# Mutations in a minibinder against an Asp23/Gls24 family protein

The binder covered a largely nonpolar surface running from the N-terminus of the target along one helix, bordered by strand residues and a charged patch. The target was the Asp23/Gls24 family envelope stress response protein of Malacoplasma penetrans, possibly a single domain of it.

Target sequence: MIKWNSIIVLSAKITKSIIEQILKSTPGVNDKISASDIEIKIQSFIYITINVSIDETQVNVLETAKMIQKQVFYDLTDKTDLKNFKIDIFLK

Starting minibinder, 66 residues: SIEAALLSIAKGGTITLEELGNPKAKEARKSYESTKKAIEDGDEEQSIKKSFVKLDKLVLDALQNN

Predicted starting complex, target first:
């Protein structure tokens, strides 16, 4: 019997792959992404935590962090019907 | 609902494949539409789960090999 948890695990990996593409295309963001840098919790509400390293010599750190949050939100909203999610950006 | 959230993620993955021009995008779209229809039609839960797994594996594998 297939459990919903198996599907949740696959869905988290899909979401992570989409977010990785955004991070890799964002100027000033370190593109070495470890497994723990993107944490996804899928329930009735989707919780996304992104840990990023931003090079302050290349870009404004706060503006870049806000841009990542907005870009992830817009891509998820535009590509999905999701309305129930929260995105937290942490600087490392 | 969890089912709706999971379907939305699969849709997002499918759209991402389409935007990338991935050769699996058409197959992913067909699988997504089939899974969506199974949910809308109220198909048996294990049948819906099997369709979801097929869809998610297809989308994930294609994204990882892009």

The binder met this surface with helices 1 and 3. Structures and binding outcomes were all predicted, and nothing was measured. Each trial was compared with the parent sequence, the best design up to that point.

## Trial 1: F52Y/V59F

F52Y/V59F sent computed binding sharply down. In binder helix 3, Tyr52 still lay against target Trp4 and Ile7, and Phe59 against target Ile14. However, binder Ile9 lost target Ile14, and binder Lys57 lost target Leu10, suggesting that the added bulk disturbed neighbouring packing.

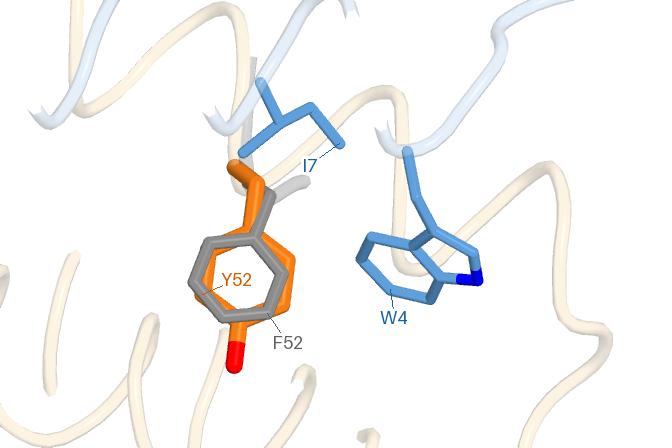
F52Y, with the old side chain in gray, the new one in orange, and target Trp4 and Ile7 in blue. Dashes in these pictures mark polar contacts in a single prediction; only those that persist from model to model count as bonds in the text.

## Trial 2: I9A

With I9A, computed binding fell steeply. Ile9 in binder helix 1 had touched target Ser11, Ile14, Ile42 and Ile46, and the variant could not be placed reliably. A lone methyl group probably left this mostly hydrophobic space unfilled.

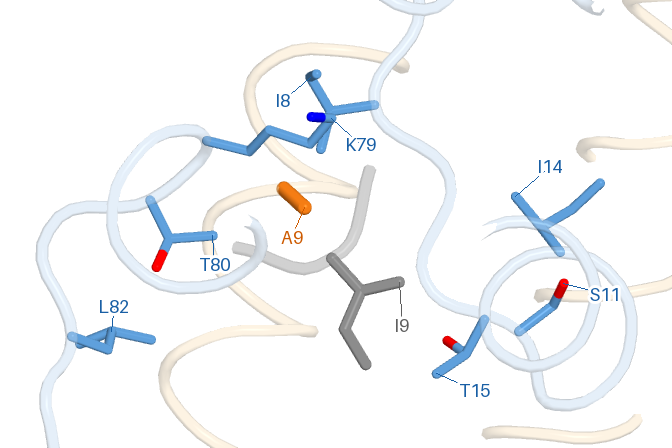
I9A among target residues including Ser11, Ile14 and Leu82.

## Trial 3: E45R/I48R

Computed binding went far down with E45R/I48R. In binder helix 3, Glu45 had packed against and hydrogen-bonded to target Trp4, which binder Ile48 only grazed. No dependable complex was predicted, perhaps because two long, positive side chains fitted poorly around the indole ring.

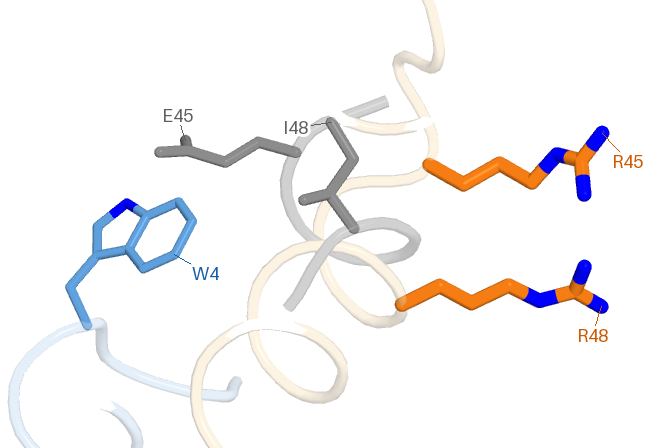
E45R/I48R laid onto the earlier pose, beside target Trp4.

## Trial 4: I2P

I2P raised computed binding and entered the parent sequence. Binder Ile2 had rested on target Ile8, Ile42 and Gln43, whereas proline made no consistent contact, so the contacts did not explain the gain. Proline often suits the first turn of a helix and may have steadied helix 1.

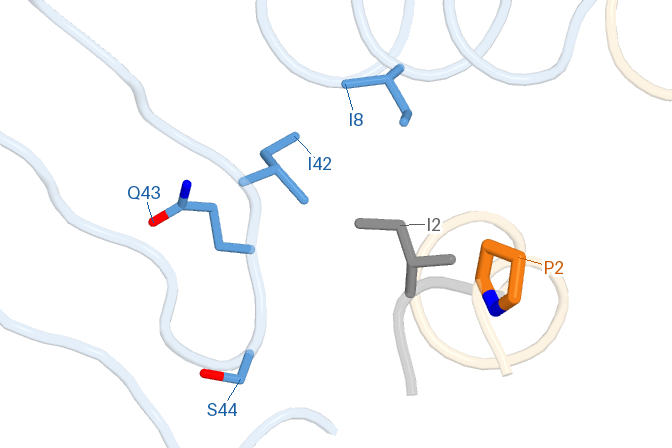
I2P near target Ile8, Ile42 and Gln43.

## Trial 5: E19L/L63P

E19L/L63P lowered computed binding. Binder Glu19 had sat near the like-charged target Asp78 but formed a salt bridge with target Lys79, which leucine merely brushed. Binder Pro63 gave up the packing of Leu63 on target Ser17 and may have distorted helix 3. Either mutation could have been responsible.

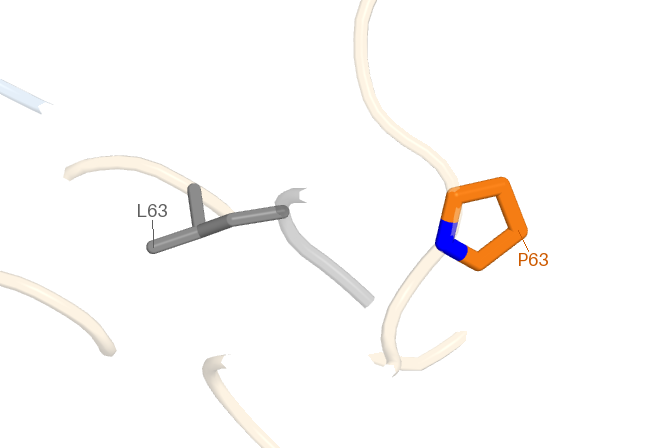
L63P, with the old binder laid onto the new pose and no target residue near enough to draw.

## Trial 6: L6F/K49A

Computed binding went down with L6F/K49A. Binder Phe6 kept leucine's contacts with target Trp4, Ile7 and Ile8 and added Ser11. Binder Lys49 had hydrogen-bonded to the backbone of target Ile2 and lain along Ile2, Trp4 and Ile7, while alanine touched only target Lys3. Losing that long side chain was a plausible cause, though it was not tested alone.

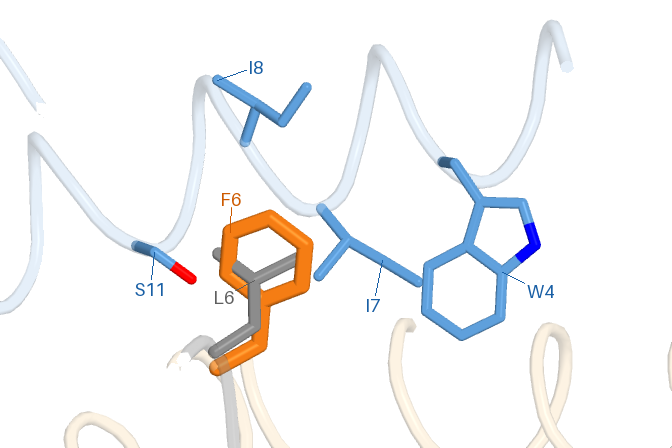
L6F with target Trp4, Ile7, Ile8 and Ser11.

## Trial 7: L6F/Q46F

L6F/Q46F produced a large drop in computed binding. Binder Leu6 had sat against target Trp4, Ile7 and Ile8, and binder Gln46 had touched target Met1 and hydrogen-bonded to the Ile2 backbone. The variant's placement was uncertain. Phenylalanine cannot supply that bond, and either ring may have crowded the interface.

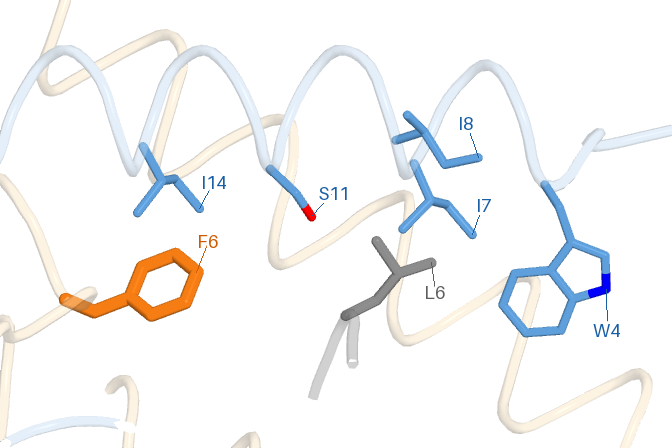
L6F laid onto the earlier pose, near target Trp4, Ile7 and Ile8.

## Trial 8: A5F

Computed binding went up with A5F, which was carried forward. Ala5 in binder helix 1 had scarcely reached target Leu82, but phenylalanine packed against target Ile42, Ile46 and Leu82. Binder Leu20 also gained target Gln21. Covering the hydrophobic patch apparently outweighed the loss of hydrogen bonds from binder Ser8 and Asp56 to target Asp81 and Ser11, respectively.

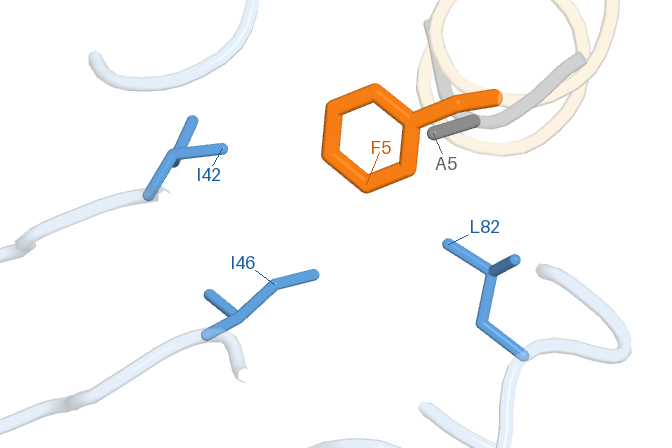
A5F with target Ile42, Ile46 and Leu82.

## Trial 9: P2N/V59D

P2N/V59D drove computed binding far down. In this parent sequence, binder Pro2 touched target Trp4 and binder Val59 touched target Ile14. The variant had no reliable binding arrangement. Burying aspartate against isoleucine was probably costly, although removing the proline may also have mattered.

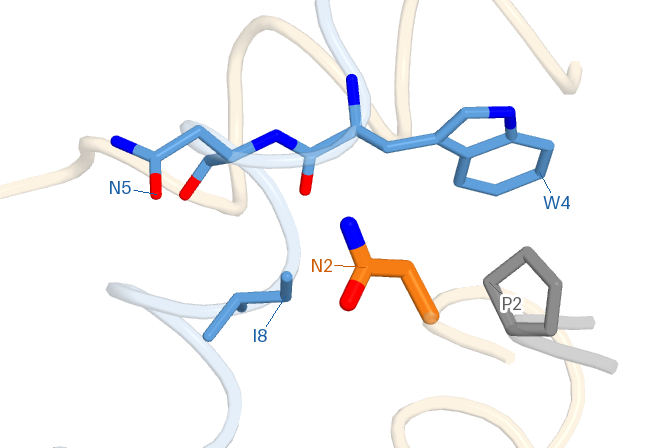
P2N laid onto the earlier pose, near target Trp4, Asn5 and Ile8.

## Trial 10: E45M/V59Y

After E45M/V59Y, computed binding dropped sharply. Binder Met45 stayed against target Trp4 without glutamate's hydrogen bond, and binder Tyr59 stayed on target Ile14. Although hydrogen bonds appeared elsewhere, binder Lys57 lost target Leu10, and binder Leu63 lost its backbone bond to target Gln21. As in trial 1, a ring at position 59 may have shifted helix 3.

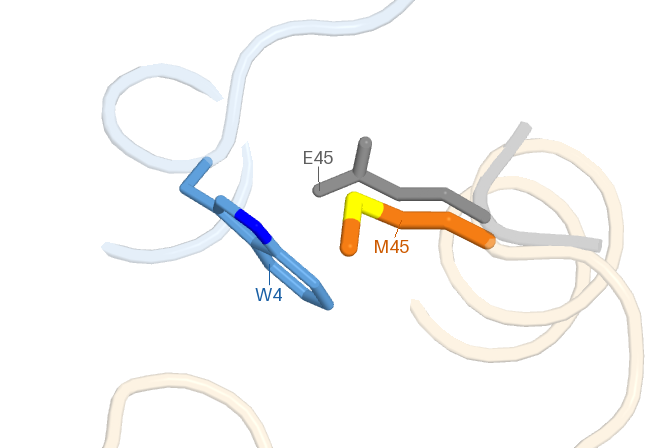
E45M beside target Trp4.

## Trial 11: E19D

E19D left computed binding about level and was not kept. The shorter acid preserved the salt bridge to target Lys79, and binder Gly12 regained a backbone hydrogen bond to that residue. Charge seemed to matter more than length here.

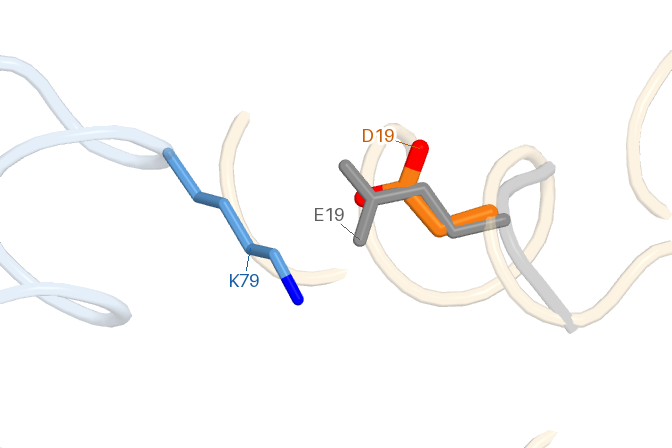
E19D beside target Lys79.

## Trial 12: I9T

I9T brought computed binding down. Binder Ile9 had contacted target Ser11, Ile14 and Leu82, of which threonine kept only Ser11, and binder Thr16 lost target Ile18. Restored hydrogen bonds from binder Ser8 and Asp56 did not compensate. Like alanine, threonine probably offered too little nonpolar surface.

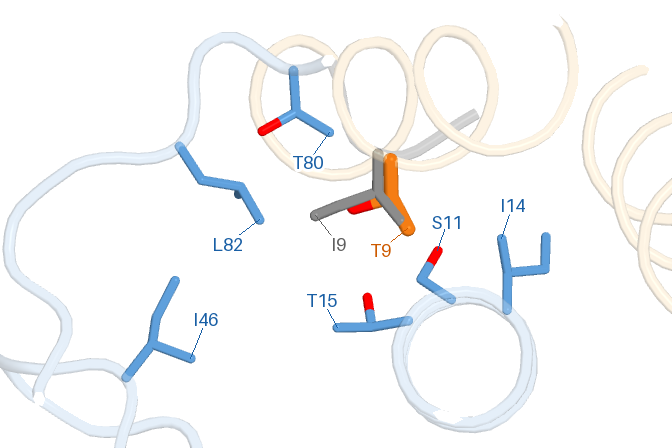
I9T among target residues including Ser11, Ile14 and Leu82.

## Trial 13: L6M/L60V

Computed binding rose with L6M/L60V, and both mutations joined the parent sequence. Like the leucines they replaced, binder Met6 contacted target Trp4, Ile7 and Ile8, and binder Val60 contacted target Lys13 and Ile14. Binder Pro2 lost target Trp4. The contacts left the gain unexplained, though flexible methionine or smaller valine may have eased the fit.

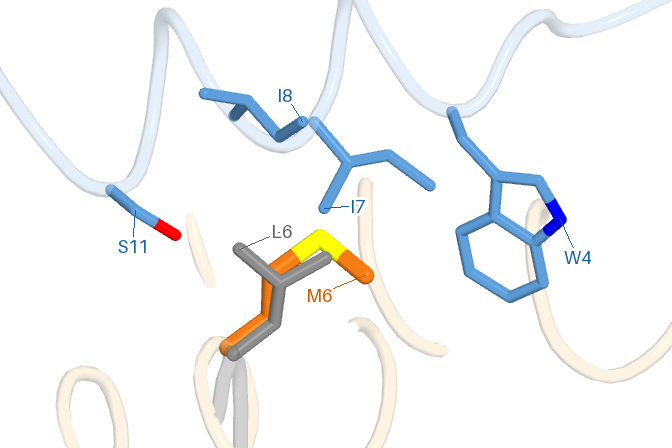
L6M with target Trp4, Ile7, Ile8 and Ser11.

## Trial 14: Q64E

Q64E made little difference to computed binding and was set aside. Near the end of binder helix 3, glutamine and glutamate alike only skimmed target Ser17, so the new charge probably had little to act on.

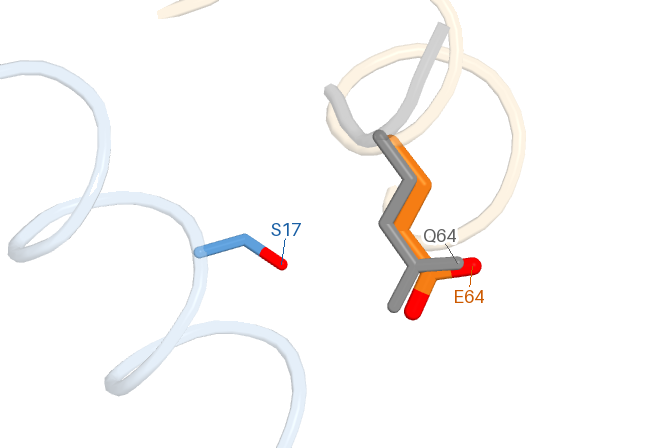
Q64E near target Ser17.

## Trial 15: Q64D

Computed binding held roughly steady with Q64D, leaving the parent sequence unchanged. Unlike glutamine, binder Asp64 hydrogen-bonded to target Ser17, but it also lay close to target Glu20. The bond and the charge repulsion may have cancelled.

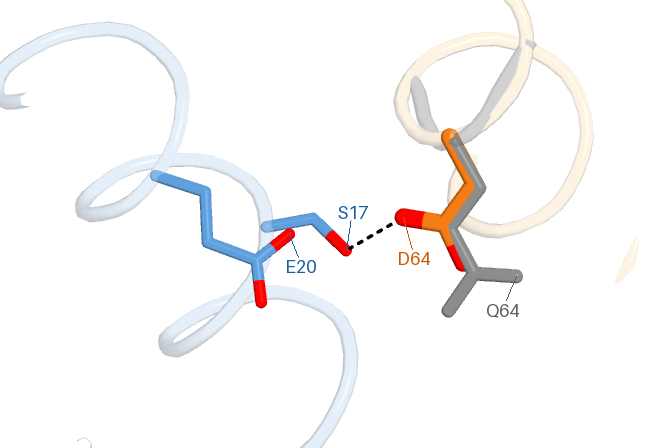
Q64D with target Ser17 and Glu20.

## Trial 16: V53I

V53I hardly moved computed binding and was not retained. Binder Ile53 kept valine's contacts with target Ile2 and Ile7 but lost Leu10, while binder Gln46 gained packing on target Ile2. The extra carbon appeared simply to redistribute contact.

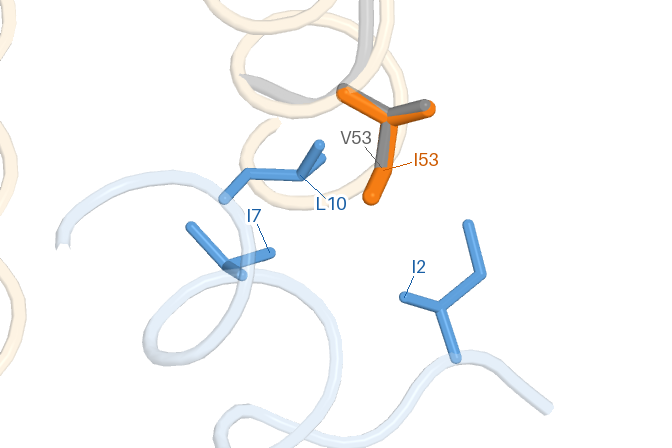
V53I with target Ile2, Ile7 and Leu10.

## Trial 17: T16I/K49A

T16I/K49A took computed binding steeply down. Binder Ile16 kept threonine's contact with target Ile18 and added Lys79, but binder Leu20 lost target Gln21. Binder Ala49 still touched target Ile2 and Trp4, yet lacked lysine's hydrogen bond to the target backbone and its reach to Ile7. This again suggested a role for binder Lys49 without isolating it.

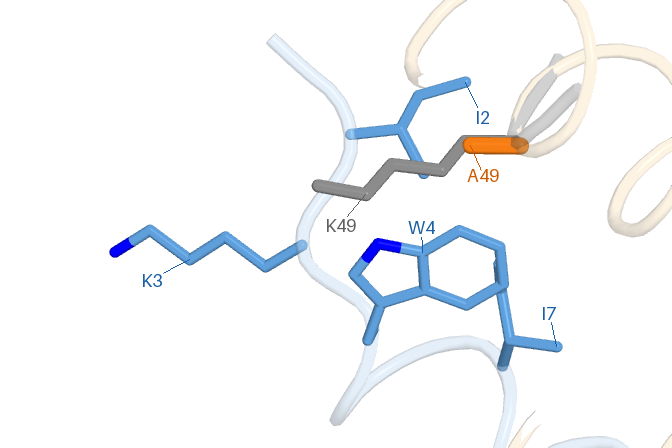
K49A with target Ile2, Lys3, Trp4 and Ile7.

## Trial 18: E45D

With E45D, computed binding was essentially unchanged, and the parent sequence stood. Binder Asp45 kept neither glutamate's hydrogen bond to target Trp4 nor its packing there. Those contacts therefore seemed dispensable, and their loss alone was unlikely to explain trials 3 and 10.

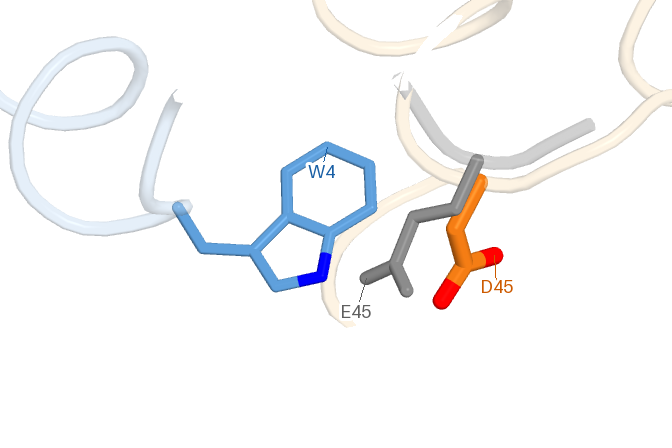
E45D beside target Trp4.

## Trial 19: A10F/Q46W

Computed binding fell a long way with A10F/Q46W. Binder Phe10 packed against target Ile14, which alanine had hardly reached, but binder Trp46 lost glutamine's hold on target Met1 and the Ile2 backbone. Binder Lys50 and Val53 also lost target Ile2 and Ile7, respectively, and helix 1 contacts shifted. One or both rings may have loosened the fit around the target's N-terminus.

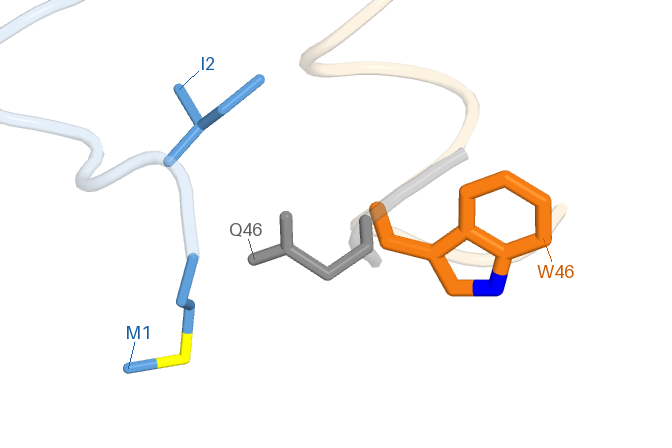
Q46W with target Met1 and Ile2.

## The final design: I2P/A5F/L6M/L60V

The best design came from trial 13 and carried I2P/A5F/L6M/L60V. Its computed binding was far above that of the start, and its interface was predicted with confidence.

Final sequence: SPEAFMLSIAKGGTITLEELGNPKAKEARKSYESTKKAIEDGDEEQSIKKSFVKLDKLVVDALQNN

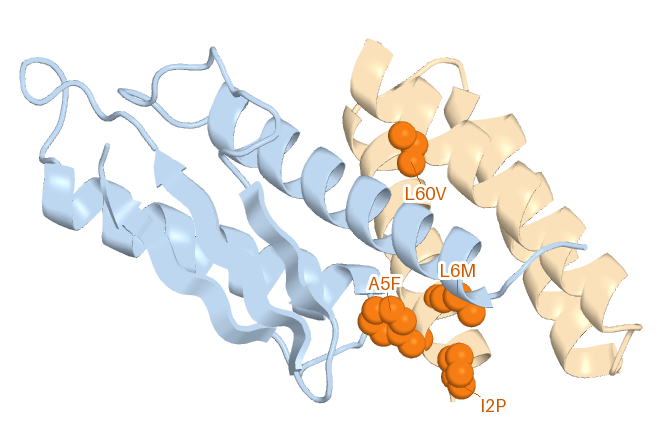
The final complex, with the target in pale blue, the binder in pale orange, and side chains that differ from the start as orange spheres.

## What the predictions favored

In binder helix 1, the predictions favored nonpolar side chains: phenylalanine at 5 over target Ile42, Ile46 and Leu82, and isoleucine at 9 against target Ser11, Ile14 and Leu82. Methionine at 6, on target Trp4, Ile7 and Ile8, was favored as a pair with valine at 60. Proline suited binder position 2, and either acid at 19 paired with target Lys79.

In binder helix 3, the best designs kept Gln46 and Lys49, which both packed against the target's N-terminus and hydrogen-bonded to its backbone. They also kept Phe52 on target Trp4 and Ile7, and compact aliphatic residues at 53 and 59 along the target helix. Binder positions 45 and 64 tolerated conservative changes without gain.

The predictions disfavored a smaller or more polar residue at binder position 9. On the weaker evidence of paired mutations, they also disfavored aromatic rings at 6, 46 or 59, aspartate at 59, alanine at 49, arginines at 45 and 48, and proline at 63.